# Antibody replacements against a helix-turn-helix protein

The target was a helix-turn-helix type 11 domain-containing protein: MNIVDYIPVGYQNAVTRKQLCILTGLSDRKVRDLIADARRETPIINQQDSKGYYIPDTGSIIDMCALRRYVKQEEHRLKSIGWSLKAARRAAGDE

The starting binder was an antibody Fv: VH: EVKLVESGGDLVKPGGSLKLSCAASGFTFSDYDMSWVRQTPDKRLEWVATIDNSGGSTYYPDSVKGRFTISRDNAKNTLYLQMSSLKSEDTAMYYCARNQFVGMQPMRYWGQGTTVTVSS VL: DIELTQSPSSLTVTAGEKVTMSCKSSQSLYNSEFDKNFLTWYQQKPGQPPKLLIYWASARHSGVPDRFTGSGSGRDFTLTISSVQAEDLAVYYCQNTLNKRPTFGAGTKLELK

Predicted starting complex, target first:
């Protein structure tokens, strides 16, 4: 199953994870896992405003701004993981 | 890619029977509800039957209920429509369609259709 | 069953014009669980099967140009093409997708002058 087929384009059409469970007939855990996998290939945004998941509409200035904000947030998380990993690698003797 | 290929359309006499098939590929067939939709010569679209992903539930409009039976073989990735007691009003192009959502369905993918003509 | 009335039955327009067509439902198509209207639009070009255009009244299907806009709520729905192209010549059908007994409108035929 490709979860991307169930995730709408455009913020105005966003669906919650509960709604995705209904649409797919899958468990909450499986929907979460499929979204995580799909994010490796497709931007799937959740603005954490209870509206849920959507794929940004490239023809929408508002959606593209949300996409750019999402990219910055993910870059920050990557940097934070890198700092933690650096310390752990040093403690393990990998440096 | 999703692909749906209908077959089995034919010319039949009123009162006759015919079985249509739809071969599905490019997706996990057993995950999706499936439908038959027909287009009559006047270009009107009419939903004919829906079967859920497991084959456990079937739905029909009154116009075909009792005469048509939708079925599926998930091992063969094939959808069927058994038609009996055919009438001239059943003359149409019959499309196989994959429903997009479990239980709530726009028909996202359609085949090319197979023609059924019911004529004396 | 839910009845859908499409108007007009046909339109003849010049390329580049804005086109609006209507679909009216005998019952509300609003689904409170999803907070969406379950009205679907299809495009059918000559000699081809119908293609999904818009679902949930306003969600464009993948690959559909942004000149196509679906709008409306409850019982009254509109499909708008902001600047008609030659390849948009088709019959447009609305469909109730609220329940397990989907019904179609009679279609609106779009032609160029």
């Amino acid at each position: 199953m490709n979860i991307v087929d169930y995730i709408p384009v455009g913020y105005q059409n966003a669906v919650t994870r509960k709604q995705l469970c209904i649409l797919t007939g899958l468990s909450d855990r499986k929907v979460r896992d499929l979204i995580a996998d799909a994010r490796r290939e497709t931007p799937i945004i959740n603005q954490q405003d209870s509206k849920g998941y959507y794929i940004p509409d490239t023809g929408s200035i508002i959606d593209m701004c949300a996409l750019r904000r999402y990219v910055k947030q993910e870059e920050h998380r990557l940097k934070s993981i890198g700092w933690s990993l650096k310390a752990a690698r040093r403690a393990a003797g990998d440096e | 890619e999703v692909k749906l290929v209908e077959s089995g359309g034919d010319l039949v006499k009123p009162g006759g029977s015919l079985k249509l098939s739809c071969a599905a590929s490019g997706f996990t067939f057993s995950d999706y509800d499936m439908s038959w939709v027909r287009q009559t010569p006047d270009k009107r679209l009419e939903w004919v039957a829906t079967i859920d992903n497991s084959g456990g539930s079937t739905y029909y409009p009154d116009s075909v209920k009792g005469r048509f039976t939708i079925s599926r073989d998930n091992a063969k990735n094939t959808l069927y429509l058994q038609m009996s007691s055919l009438k001239s009003e059943d003359t149409a192009m019959y499309y196989c369609a994959r429903n997009q959502f479990v239980g709530m369905q726009p028909m996202r993918y359609w085949g090319q259709g197979t023609t059924v003509t019911v004529s004396s | 069953d839910i009845e859908l009335t499409q108007s007009p039955s046909s339109l003849t327009v010049t390329a580049g014009e804005k086109v609006t067509m209507s679909c009216k439902s005998s019952q509300s198509l609003y689904n409170s669980e999803f907070d969406k209207n379950f009205l679907t639009w299809y495009q059918q070009k000559p000699g081809q099967p119908p293609k999904l255009l818009i679902y949930w009244a306003s969600a464009r299907h993948s690959g559909v140009p942004d000149r196509f806009t679906g709008s409306g709520s409850g019982r009254d729905f509109t499909l708008t093409i902001s600047s008609v192209q030659a390849e948009d010549l088709a019959v447009y059908y609305c469909q109730n997708t609220l329940n397990k007994r989907p019904t179609f409108g009679a279609g609106t035929k779009l032609e160029l002058k």

The site spanned the target's helical residues Asp5, Tyr6, Gln12, Asn13, Gln19 and Ile22 to Thr24, along with loop residues Met1, Asn2, Pro8, Ala14, Val15, Gly25 and Asp57. We will mark the antibody's heavy and light chains H: and L:, leave target residues unprefixed, and number each chain sequentially.

Every structure and binding effect here was predicted by computation, and none was measured at the bench. Each candidate was made from the template, meaning the best design so far.

## H:Gly56Ser

We begin in CDR-H2, where serine replaced a glycine that had no lasting contact with the target. Predicted binding stayed about the same. The serine made no lasting contact either, probably because it lay too far away, and the template was kept.

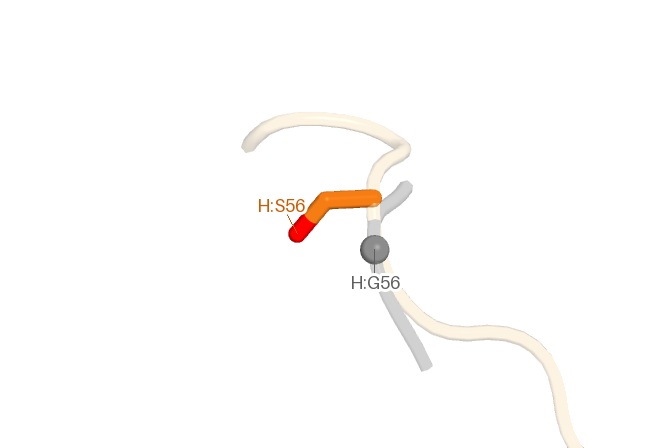
H:Gly56Ser, with the old residue in gray and the new in orange; target residues, blue in close-ups, are too distant to appear. Here and below, any dashes link polar atoms that lie close in one sampled model; only those that persist from model to model count as bonds in the text.

## H:Phe101Asn

In CDR-H3, H:Phe101 rested against Tyr6 and Leu23. With asparagine there, the candidate was predicted to bind more weakly.

The asparagine only grazed Ile22 and Leu23. H:Val102 lost its backbone hydrogen bond to Leu23 and H:Arg108 its salt bridge to Asp5, although H:Arg98 and H:Gln100 gained contacts. A small polar amide probably could not cover this hydrophobic patch as the ring had.

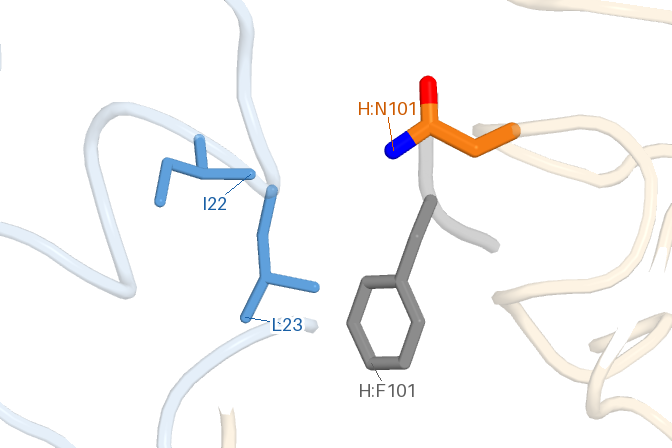
H:Phe101Asn beside Ile22 and Leu23, with the old binder overlaid on the new pose.

## H:Tyr32Leu and H:Phe101Tyr

What about adding a hydroxyl to that ring? This candidate did so, and also put leucine at H:Tyr32 in CDR-H1, which had brushed Met1, Asp5 and Tyr6. The calculation disfavored the pair.

H:Tyr101 merely skimmed Leu23, H:Leu32 skimmed Tyr6, and the backbone bond from H:Val102 disappeared again. The patch may not accommodate a hydroxyl, but we cannot separate the two replacements.

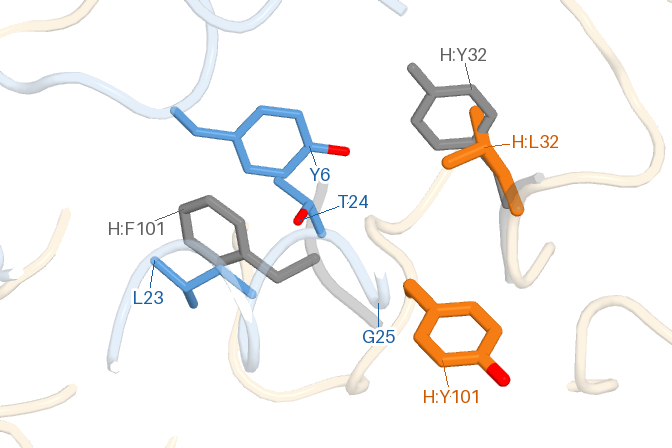
H:Tyr32Leu and H:Phe101Tyr with Tyr6, Leu23, Thr24 and Gly25, the old binder overlaid on the new pose.

## H:Arg108Leu

H:Arg108 in CDR-H3 lay against Asp5, forming a salt bridge and a hydrogen bond to its backbone. Leucine in its place left predicted binding essentially unchanged, and the template stood.

Yet the leucine held no steady contact. The arginine's interactions apparently added little, perhaps because pairing charges only just repays the cost of taking them from water.

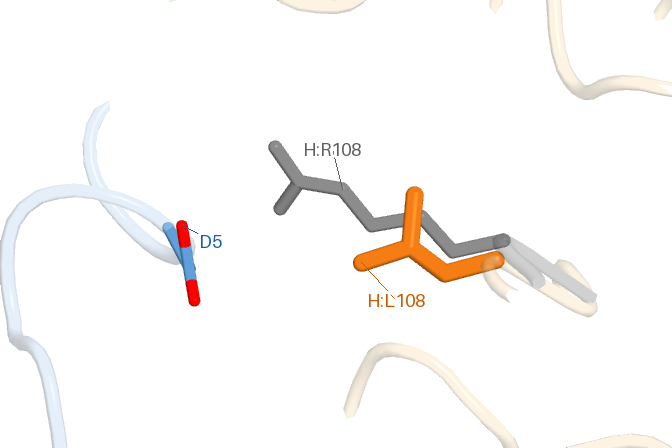
H:Arg108Leu next to Asp5.

## H:Val102Glu

H:Val102, also in CDR-H3, sat against Leu23 and Thr24 and shared a backbone hydrogen bond with Leu23. The glutamate candidate was predicted to bind far more weakly.

Glutamate did not engage the target, H:Phe101 lost Tyr6, and the H:Arg108 salt bridge broke. A negative charge beside this largely nonpolar surface plausibly unsettled the surrounding loop.

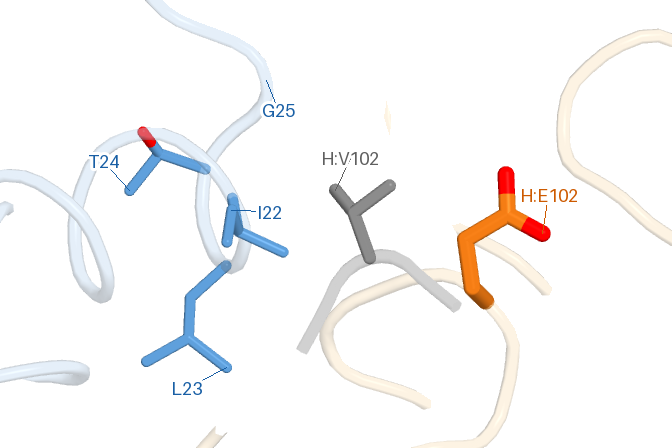
H:Val102Glu with Ile22, Leu23, Thr24 and Gly25.

## L:Glu33Asp and L:Ser58Asn

Now to the light chain. L:Glu33 in CDR-L1 hydrogen-bonded to Gln19 through its backbone, and L:Ser58 in CDR-L2 bonded to Asn13. Changing them to aspartate and asparagine was disfavored by the calculation.

L:Asp33 kept its bond, but L:Asn58 hardly reached Asn13, and H:Val102 lost its backbone bond and its contact with Thr24. Those losses may explain the result, though neither replacement was tested alone.

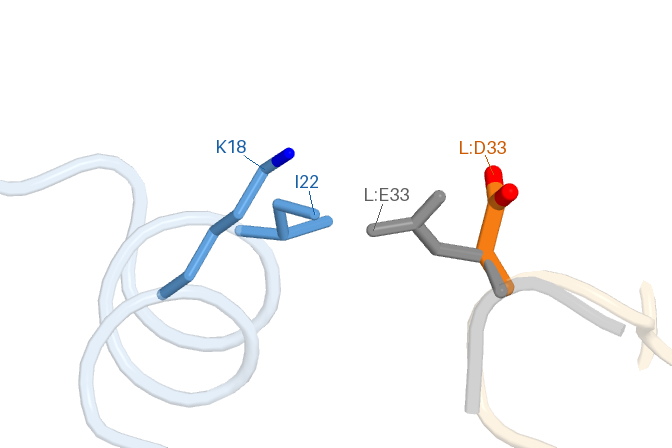
L:Glu33Asp near Lys18 and Ile22.

## H:Thr28Arg and H:Arg108Tyr

Arginine replaced H:Thr28, a CDR-H1 residue with no stable target contact, while tyrosine replaced H:Arg108, the partner of Asp5. This candidate was predicted to bind more weakly.

H:Arg28 found no partner. The tyrosine retained the packing and hydrogen bond at Asp5 without the salt bridge, and H:Val102 slipped off Thr24. Since leucine had given up that bridge at no evident cost, the contacts offer no clear explanation.

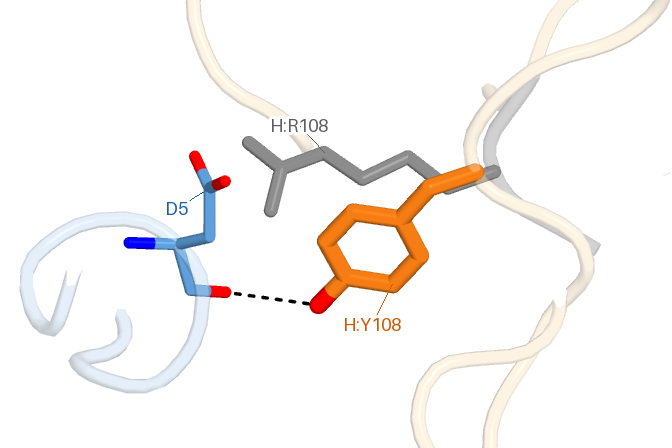
H:Arg108Tyr beside Asp5.

## L:Phe34Asn

The ring of L:Phe34 in CDR-L1 lay across Gln19, Ile22 and Leu23. The calculation strongly disfavored asparagine here.

The complex could not be modelled reliably, so we have no new contacts to read. Most likely, removing a broad nonpolar face from this helix took away a main anchor.

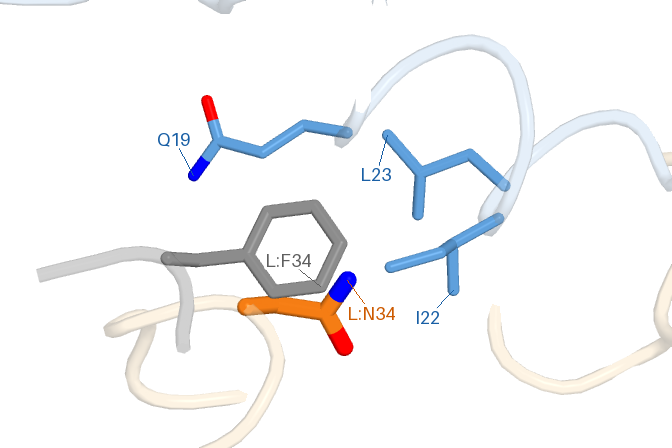
L:Phe34Asn with Gln19, Ile22 and Leu23.

## L:Lys36Arg

Nearby in CDR-L1, L:Lys36 leaned on Asn13 and hydrogen-bonded to the backbones of Asn13 and Ala14. Arginine was predicted to bind about equally well and was not adopted.

It preserved those bonds, as another positive donor reasonably might. Elsewhere, gains such as a salt bridge from L:Glu33 to Lys18 may have balanced losses at H:Val102 and H:Arg108.

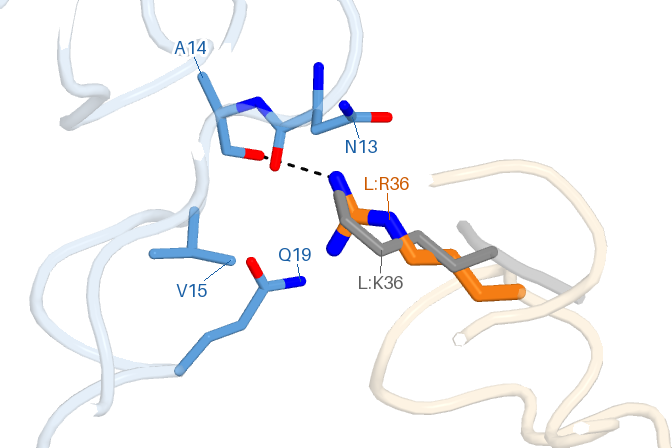
L:Lys36Arg with Asn13, Ala14, Val15 and Gln19.

## L:Lys36Met

The same lysine, with its bonds to Asn13 and Ala14, next became methionine. Predicted binding was far weaker.

No trustworthy arrangement of the complex emerged. Methionine has similar length but neither charge nor a side-chain donor. Taken with the arginine result, this suggests that the target's backbone carbonyls needed a hydrogen-bond donor, probably a positive one.

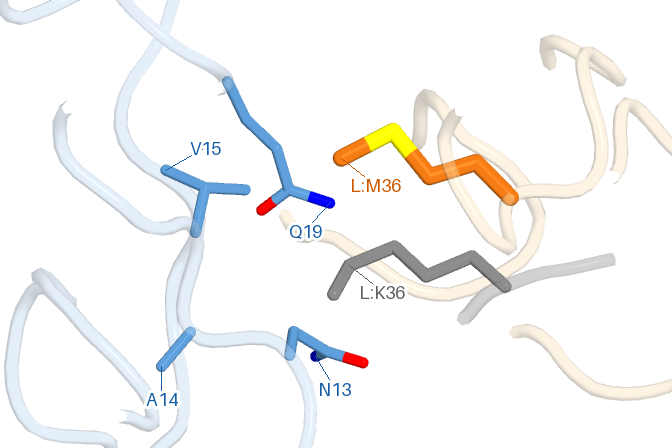
L:Lys36Met with Asn13, Ala14, Val15 and Gln19.

## H:Val102Pro

Back at H:Val102, which touched Leu23 and Thr24, came proline. The calculation had no real preference, so valine stayed.

Proline lacks a backbone NH and made no persistent target contact. Losing valine's contacts was therefore tolerable, which suggests that glutamate's penalty came from its charge or its disturbance of neighbors.

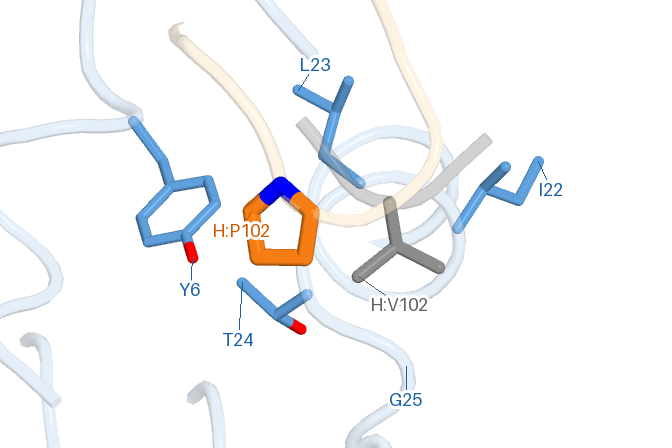
H:Val102Pro with Tyr6 and Ile22 through Gly25.

## H:Val102His

Histidine then took that valine's place against Leu23 and Thr24. This candidate was predicted to bind more tightly and became the template.

H:His102 kept the backbone bond to Leu23 and lay against Thr24 and Gly25, while H:Arg98 gained a salt bridge to Asp5. The ring probably suited the helix end by reaching farther without bringing a negative charge.

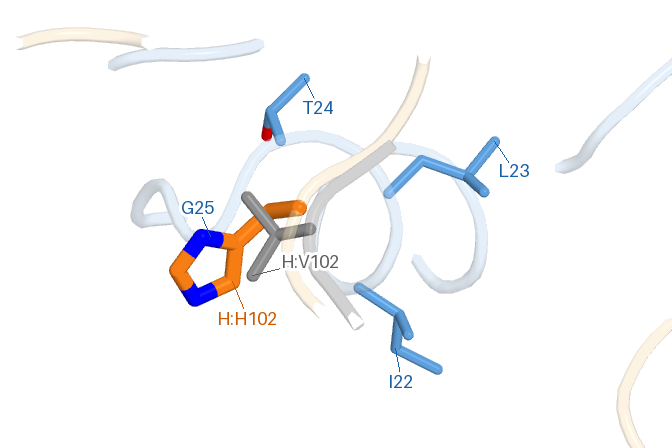
H:Val102His with Ile22, Leu23, Thr24 and Gly25.

## H:Arg108Asn

In the new template, H:Arg108 still held Asp5 through packing, a hydrogen bond and a salt bridge. Asparagine made little difference to predicted binding and was not carried forward.

Like leucine, it let go of Asp5, again suggesting that these contacts were dispensable.

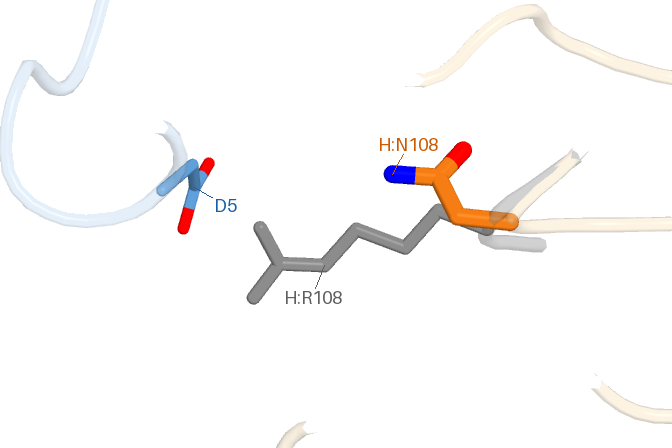
H:Arg108Asn near Asp5.

## H:Gln100Glu

H:Gln100 in CDR-H3, initially bonded to the backbone of Asp5, now only brushed Asp5 and Tyr6. Its replacement by glutamate was disfavored by the calculation.

The new carboxylate sat close to Asp5, and the H:Arg108 salt bridge was lost. With the side chain's shape nearly unchanged, repulsion between like charges is the likely cause.

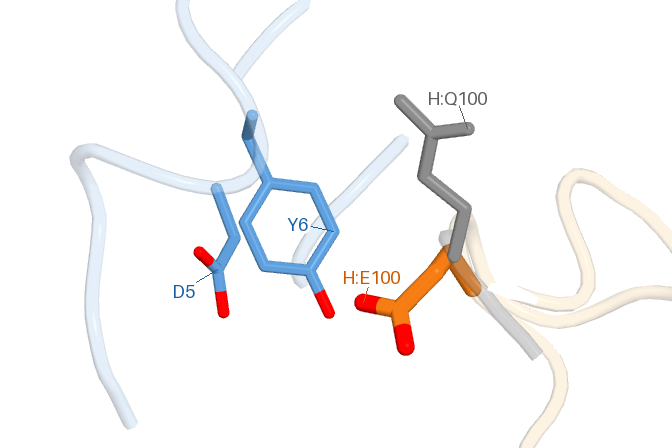
H:Gln100Glu beside Asp5 and Tyr6.

## H:Met107Phe and L:Ser58Arg

Phenylalanine replaced H:Met107 in CDR-H3, which had no regular target contact, and arginine replaced L:Ser58, which hydrogen-bonded to Asn13. The calculation favored this candidate, and both replacements entered the template.

L:Arg58 lay along Gln12 and bonded to its backbone, while H:Phe107 stayed uninvolved and L:Glu33 lost a contact with Ile22. Arginine's longer reach is a plausible explanation, but phenylalanine could have helped shape its loop, so the credit belongs to the pair.

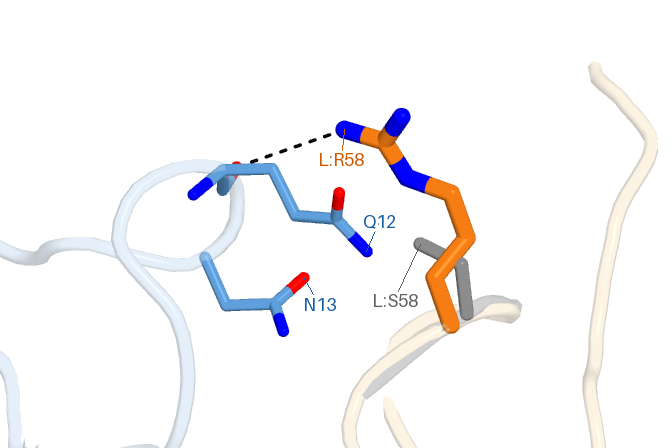
L:Ser58Arg with Gln12 and Asn13.

## H:Val102His, H:Met107Phe and L:Ser58Arg together

The best design overall carried these three replacements: VH: EVKLVESGGDLVKPGGSLKLSCAASGFTFSDYDMSWVRQTPDKRLEWVATIDNSGGSTYYPDSVKGRFTISRDNAKNTLYLQMSSLKSEDTAMYYCARNQFHGMQPFRYWGQGTTVTVSS VL: DIELTQSPSSLTVTAGEKVTMSCKSSQSLYNSEFDKNFLTWYQQKPGQPPKLLIYWARARHSGVPDRFTGSGSGRDFTLTISSVQAEDLAVYYCQNTLNKRPTFGAGTKLELK

It was predicted to bind far more tightly than the starting antibody, with moderate confidence in the modelled interface.

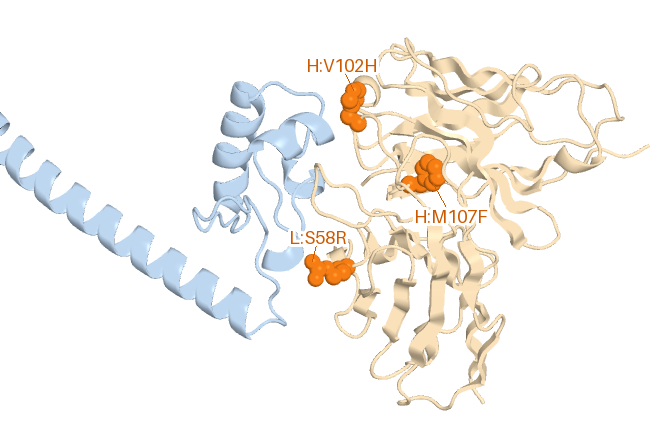
The whole final complex, with the target pale blue, the binder pale orange and the changed side chains as orange spheres.

So what does this target want? The predictions favored nonpolar rings around Leu23, with H:Phe101 reaching Tyr6 and L:Phe34 covering Gln19 and Ile22. They also favored a positive donor, L:Lys36 or L:Arg36, facing the backbone around Asn13 and Ala14, and H:His102 at the helix end. L:Arg58 beside Gln12 was favored in company with H:Phe107.

L:Trp56, against Pro8, Val15 and Leu23, and L:Arg60, paired with Asp57, also lined the interface, but their importance went untested. H:Arg108 looked well connected, yet gave way to leucine or asparagine with little predicted effect.

The predictions argued against small polar residues in place of H:Phe101 or L:Phe34, against removing the donor at L:Lys36, and against acidic replacements at H:Gln100 or H:His102.